# Side-chain choices in a minibinder for a SnoaL-like protein

The target is a SnoaL-like protein from Micrococcales.

Target sequence: MTTSNLVPASAKPSAATASATATAGEILVRFANSIDTQDWEALGALLEPEFEATYVHTGETFDRDGFVALNRDYPGSWRFEHQQVVDGGDVGALRARVSDATGESDEVHHVATFARVRGGLVTELTEVWAEVSTPDPSRR

Starting binder: SMTPDEQIRALYREVKRLFESGEDREKMERLAYKAMRIIEPVLAEGPNRFARNAMKLLKKWLKQ

Computed backbone of the complex, before any changes:
């Protein structure tokens, strides 16, 4: 087992080493794609065993298994399409557009996800969710 | 004690499990109505994506 994009020869069992160099931006793309494809095993594999997520908009926190379960068991069928990724190496941010995959609803949300990574895994993340709504005419 | 949001998530998960398994229709319905009674005041207080979408699915499953 081996892999690296810059290093030529396998250093024996270097697969974990290759993932250990992944930046927060690279990990957040995999995070978004795991959710969008409902690959819950892949989602869980990106998170440290002692991972914690915070939903700022509700004040809730989740451990690794709870966060995966929240996404897996979330009511409805959803597309999760990353729109923007900011890569700071050890920290990063993602904005995703979330919409009804069945087309039965025109409900849309955006989520801002902020993550810290270490050794190729997410140690913690913070999310803020906002629903896309019709502007209030009285504010014009 | 559990918050309304925690209660909603726990009840929704169990109702979904019972619905998908077909294990106990009567229990599924009882828990669905219990969840809906907690969801209603939550939605009256403001937007809540989980609660709104759970309500839609609970109602759909009760009809099936």
């Amino acid at each position: 087992m081996t892999t690296s994009n810059l290093v030529p020869a396998s250093a024996k069992p270097s697969a974990a080493t290759a993932s250990a160099t992944a930046t927060a931006g690279e990990i957040l793309v995999r995070f978004a794609n795991s959710i969008d494809t409902q690959d819950w095993e892949a989602l869980g594999a990106l998170l440290e065993p002692e991972f914690e997520a915070t939903y700022v908009h509700t004040g809730e926190t989740f451990d690794r298994d709870g966060f995966v379960a929240l996404n897996r068991d979330y009511p409805g069928s959803w597309r999760f399409e990353h729109q923007q990724v900011v890569d700071g190496g050890d920290v990063g941010a993602l904005r995703a557009r979330v919409s009804d995959a069945t087309g039965e609803s025109d409900e849309v949300h955006h989520v801002a996800t902020f993550a810290r990574v270490r050794g190729g895994l997410v140690t913690e993340l913070t999310e803020v969710w906002a629903e896309v709504s019709t502007p209030d005419p009285s504010r014009r | 004690s559990m918050t309304p949001d925690e209660q909603i998530r726990a009840l929704y998960r169990e109702v979904k499990r019972l619905f998908e398994s077909g294990e106990d229709r009567e229990k599924m319905e009882r828990l669905a109505y219990k969840a809906m009674r907690i969801i209603e005041p939550v939605l009256a207080e403001g937007p809540n994506r989980f609660a709104r979408n759970a309500m839609k699915l609970l109602k759909k499953w009760l009809k099936q």

Every structure and every shift in binding described here comes from prediction, not measurement.

## Helices 1 and 3 across the target's surface

Does R52N, which replaces an arginine on binder helix 3 that forms salt bridges with target E107 and E131, disrupt association?

Yes, association is predicted to suffer, and the starting design remains the current lead. No reliable bound arrangement emerges, probably because a short, neutral asparagine cannot bridge the glutamates.

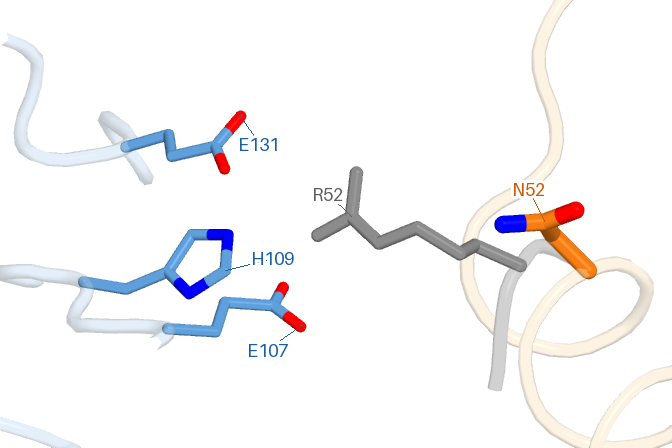
R52N, with the old side chain in gray, the new one in orange, and target E107, H109 and E131 in blue. In every panel, a dashed line is a polar contact in that particular model; the text counts only contacts that most of the models share.

Binder N53, on helix 3, rests against target P75 and W78 and hydrogen-bonds to E107. If you tried N53F, what would you anticipate?

A predicted decline. The variant's placement is uncertain, but phenylalanine cannot make that hydrogen bond and may be too bulky.

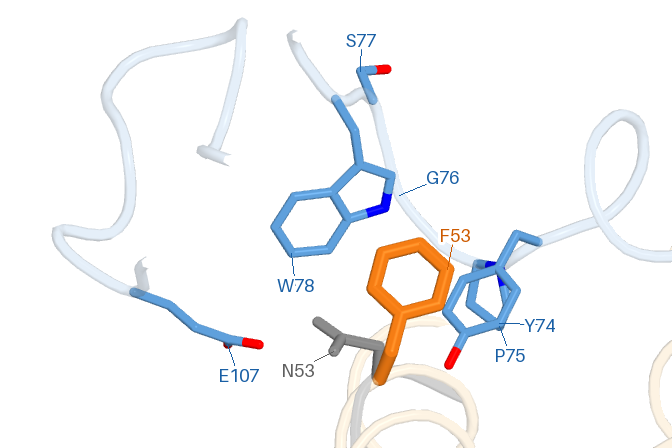
N53F laid onto the earlier design's pose, with target Y74, P75, W78 and E107.

On helix 1, binder R13 only grazes target A69 and D73. Would an R13W variant lose grip?

Yes, its grip is expected to loosen, and it finds no convincing position. A positive charge near target D73 may matter even with little direct contact.

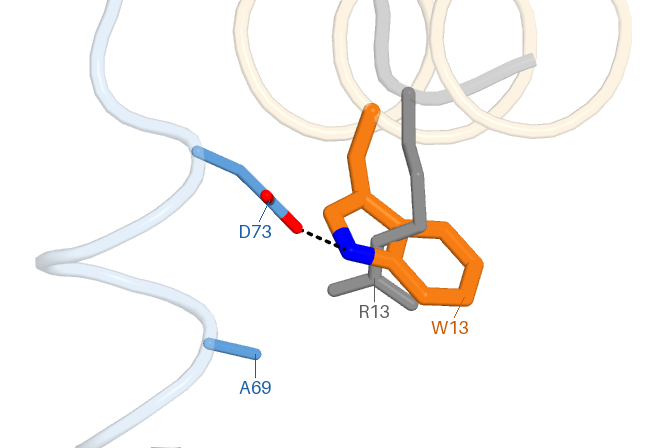
R13W beside target A69 and D73.

Binder R49, on helix 3, lies against target Y74, W78 and H109, with a hydrogen bond to Y74 and a salt bridge to E107. Does R49Q disrupt association?

Yes, modelled association is disrupted, leaving the new contacts unclear. Glutamine is shorter and uncharged, so it probably cannot cover the same patch.

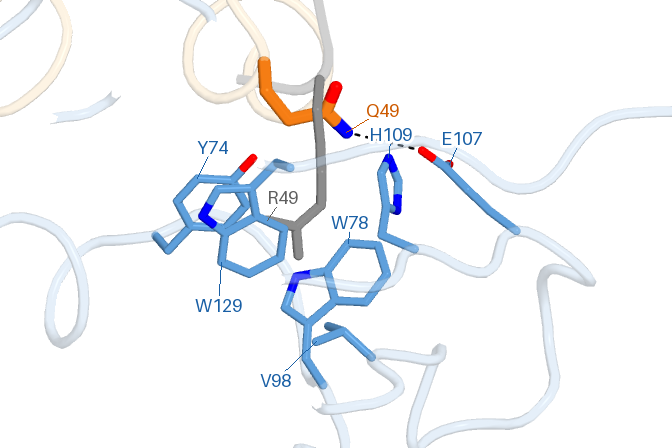
R49Q among target Y74, W78, E107, H109 and W129.

What would you expect from Y12D, which replaces a helix 1 ring lying against target P75?

Weaker predicted binding, with no dependable picture of the complex. Aromatic rings pair well with proline, whereas aspartate offers little packing surface and may repel target D73.

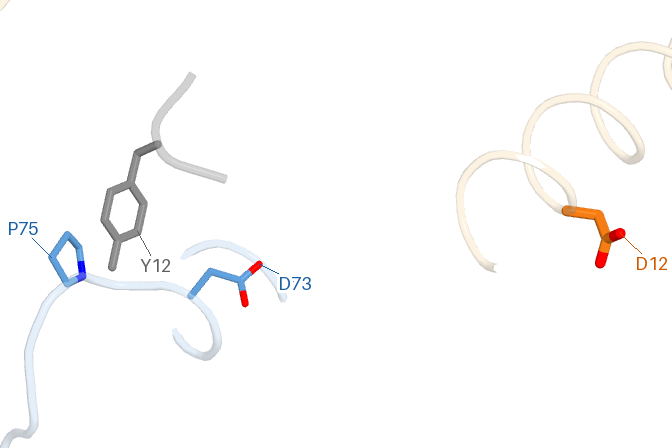
Y12D laid onto the earlier design's pose, near target D73 and P75.

N53R puts a positive charge where the binder's asparagine meets target P75, W78 and E107. Would this variant lose grip?

Yes, its computed grip loosens and its placement is unreliable. Although arginine could in principle pair with target E107, it may be too long for this site.

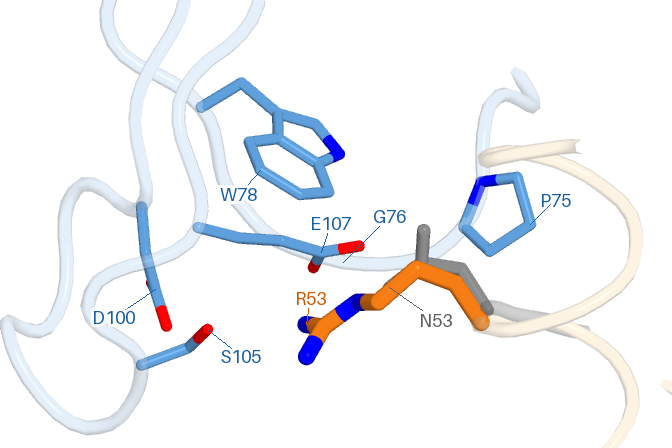
N53R with target P75, W78, D100, S105 and E107.

Does N53V, which swaps that same asparagine beside target P75, W78 and E107 for a compact nonpolar residue, disrupt association?

Yes, disruption is predicted, again without a trustworthy structure. With aromatic, charged and small nonpolar replacements all behind, the site seems to need both asparagine's size and its hydrogen bonding.

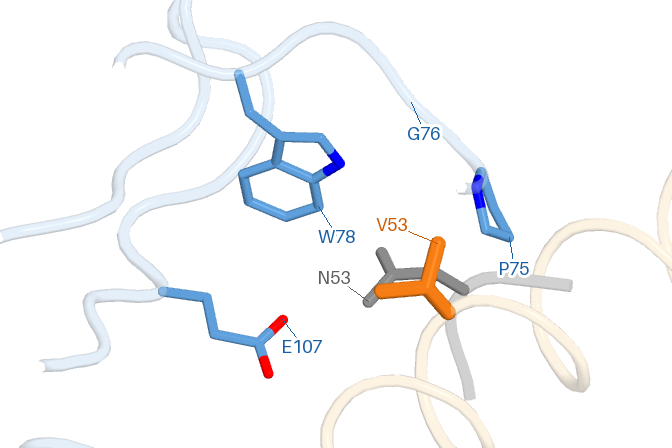
N53V with target P75, G76, W78 and E107.

Farther along helix 3, binder L57 leans on target P75. What outcome would you anticipate for L57M?

A predicted improvement, so this step becomes the current lead. Methionine keeps the same partner, and the contacts alone do not explain the gain. Its flexible, unbranched chain may fit the proline more comfortably.

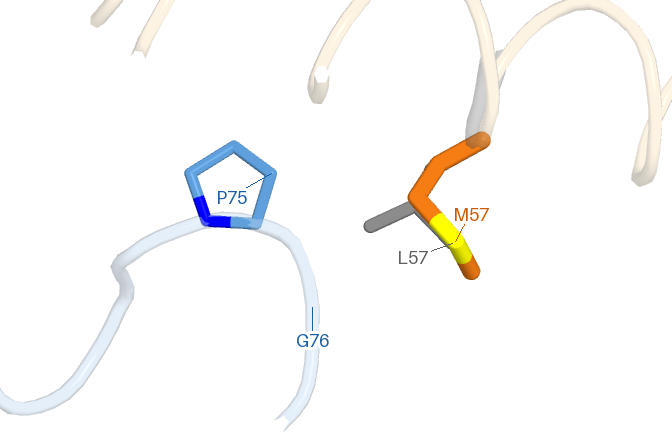
L57M next to target P75 and G76.

## The aromatic patch and neighboring target D73

In the current lead, binder R49 hydrogen-bonds to target Y74 and lies against Y74, W78, H109 and W129. Would R49K cost it grip?

Yes, the modelled grip loosens. Lysine touches and hydrogen-bonds to target H109 and forms a salt bridge with E131, but leaves the other rings. Elsewhere, binder M57 gains target G76 and binder D5 no longer sits close to target E60, while binder R9 and F50 lose target E60 and L70, respectively. Charge alone apparently cannot replace arginine's broad, flat end group.

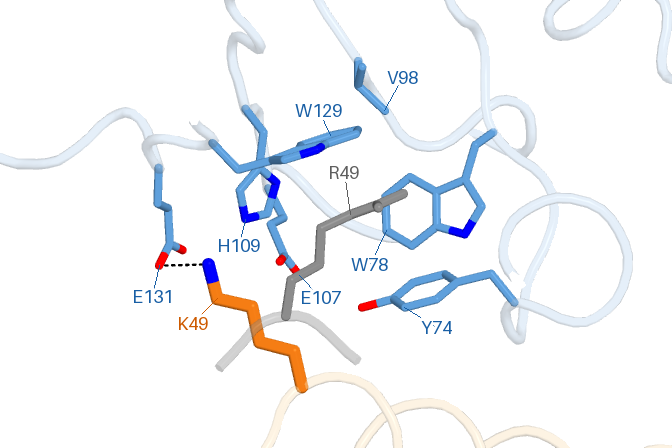
R49K among target Y74, W78, H109, W129 and E131.

Does R49Y, which offers a ring in place of the arginine spanning target Y74, W78, H109 and W129, disrupt association?

Yes, association is computed to weaken. Of those partners, tyrosine keeps only H109. Binder M57 picks up target G76, but binder F50 loses its backbone hydrogen bond to target Y74. A rigid ring probably cannot follow arginine's path across the patch.

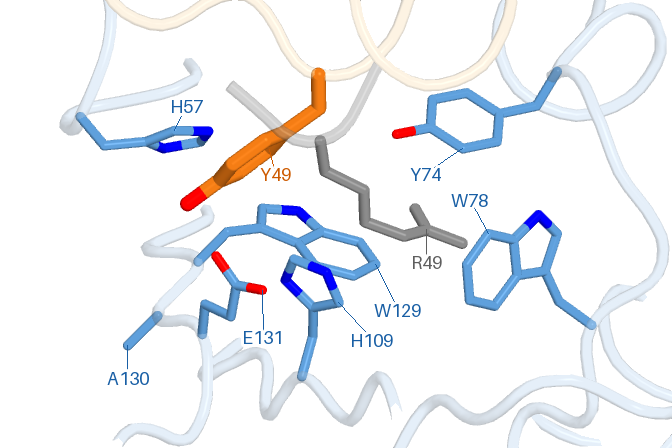
R49Y among target Y74, W78, H109 and W129.

Binder R13 forms a salt bridge with target D73 in the current lead. If you tried R13E, what would happen to binding?

A decline is predicted, and the bound arrangement is uncertain. Reversing the charge likely turns attraction into repulsion.

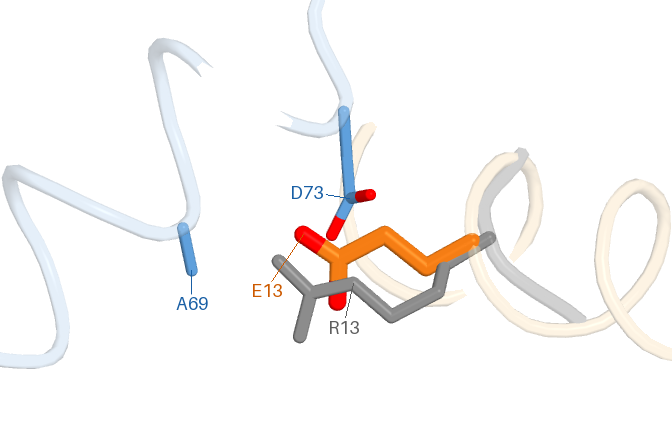
R13E near target A69 and D73.

Binder F50, on helix 3, nestles against target L70, Y74 and P75, with a backbone hydrogen bond to Y74. Would an F50V variant lose grip?

Yes, its grip is predicted to loosen greatly, with no clear placement on the target. Valine is hydrophobic too, but probably too small to fill the ring's space.

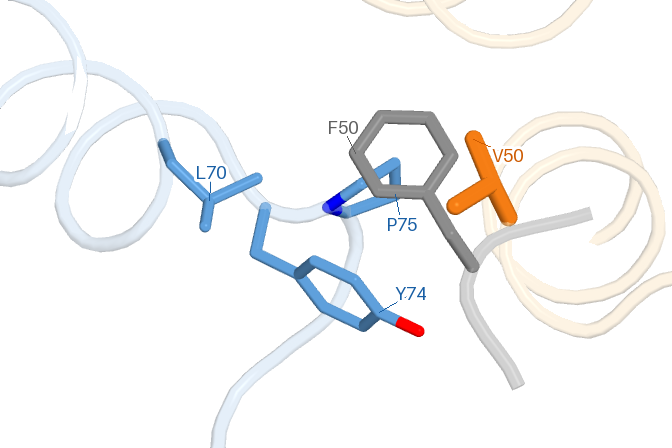
F50V with target L70, Y74 and P75.

## The start of helix 1 and the target's E60 strand

Binder D5 sits close to target E60, which is also negatively charged. Does D5M disrupt association?

No, predicted association is strongly promoted, and D5M joins L57M in the current lead. Methionine only brushes target E60, so relief of charge repulsion is a likelier explanation than new packing.

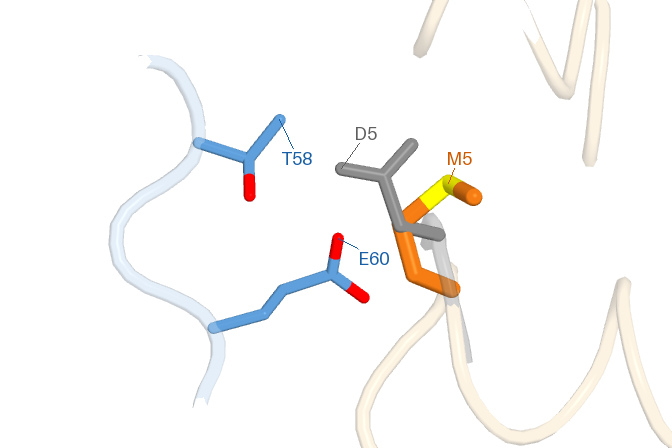
D5M beside target T58 and E60.

With binder M5 making only that light contact with target E60, what would you anticipate from M5H?

A steep predicted decline, so methionine stays. Histidine settles against target T58, and binder R9 adds packing with target E60 and L70, none of which explains the loss. Since histidine also lacks a negative charge, methionine's flexibility or helix-forming tendency may matter as well.

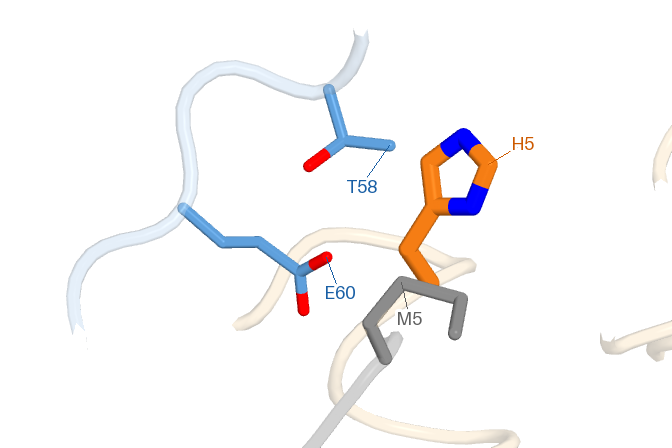
M5H beside target T58 and E60.

## Around target D73, Y74 and P75

Would Y12I, which trades the binder's ring on target P75 for a branched hydrophobic side chain, loosen the grip?

Yes, a much looser grip is expected. Isoleucine gives up the proline and merely skims target D73. Binder R49 gains a hydrogen bond to target H109, while binder R9 loses its packing with target F62. Together with Y12D, this suggests that the ring itself matters.

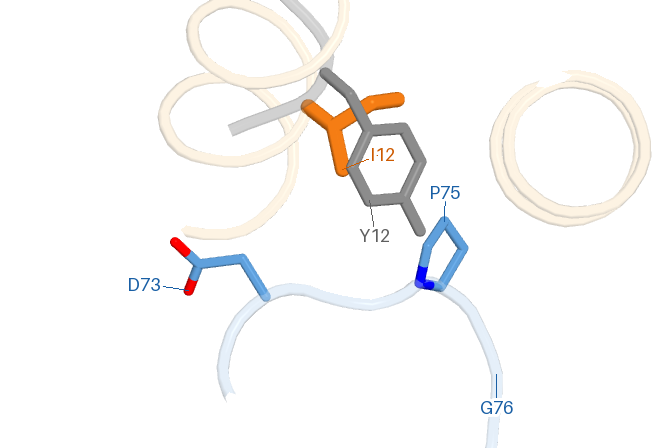
Y12I with target D73, P75 and G76.

Does F50Y, which adds a hydroxyl to the binder ring lying against target L70, Y74 and P75, disrupt association?

No, association is predicted to improve, and the change is carried into the current lead. Tyrosine keeps the same packing and the backbone hydrogen bond to target Y74, although a salt bridge between binder K60 and target E104 disappears. The contacts do not account for the gain, but the hydroxyl may suit a partly exposed edge.

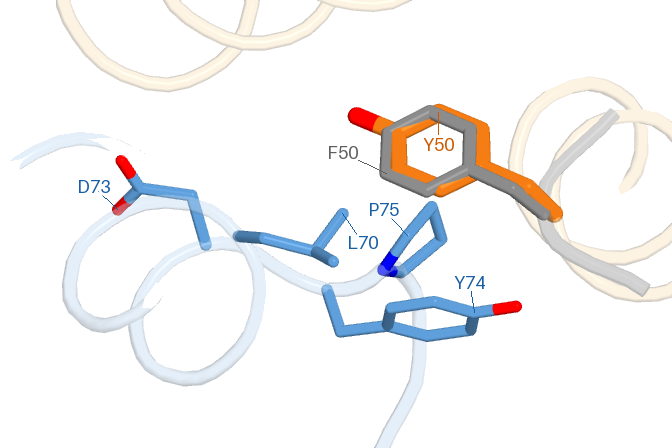
F50Y with target L70, D73, Y74 and P75.

Binder R13 now presses against target D73 as well as forming a salt bridge with it. What would you expect from R13H?

A decline in computed binding, so arginine is kept. Histidine hardly reaches the aspartate. As with tryptophan and glutamate, what is missing is probably a long, positively charged side chain.

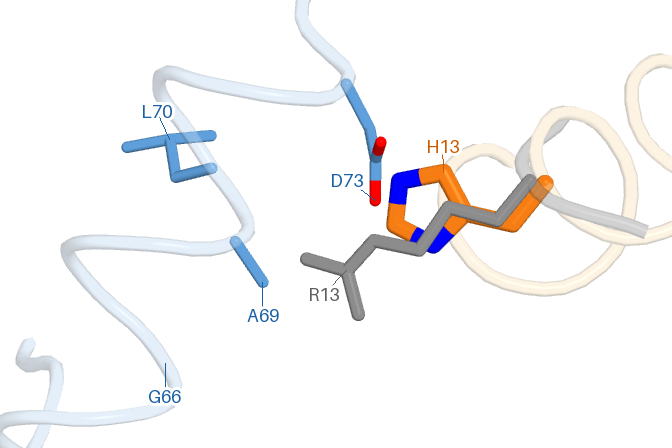
R13H with target G66, A69, L70 and D73.

## The whole interface

The best design overall carries D5M, F50Y and L57M, and is predicted to bind far better than the starting binder, in a confidently modelled complex.

Final binder: SMTPMEQIRALYREVKRLFESGEDREKMERLAYKAMRIIEPVLAEGPNRYARNAMKMLKKWLKQ

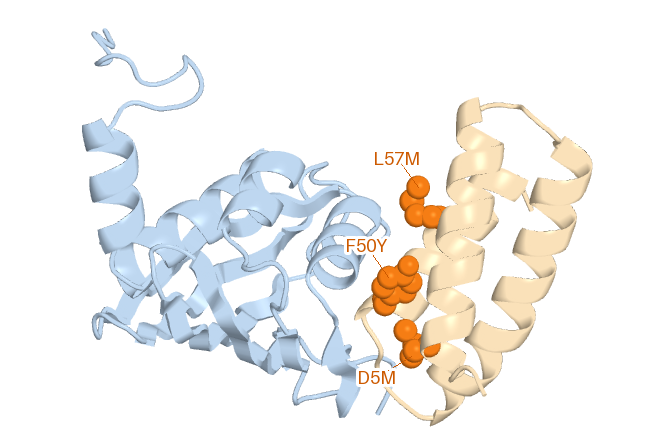
The final complex, with the target in pale blue, the binder in pale orange, and side chains that differ from the start as orange spheres.

The predictions favor a binder that surrounds target P75, here with Y12, Y50, N53, A54 and M57. They prefer aromatic rings at binder positions 12 and 50, with tyrosine ahead of phenylalanine at 50, a compact hydrogen-bonding asparagine at 53, and methionine over leucine at 57.

Around that center, the modelled interface relies on arginines. Binder R49 spans the target's Y74, W78, H109 and W129, while binder R13 pairs with target D73 and binder R52 with target E107 and E131. Binder R9 pairs with target E60, though no step tests it directly. At binder position 5, methionine is favored well above aspartate or histidine.

The predictions argue against placing acidic side chains near target E60 or D73, shrinking the binder's rings at 12 and 50, or replacing its N53. They also discourage giving up the arginines at 13, 49 and 52, and at 49 even lysine falls short.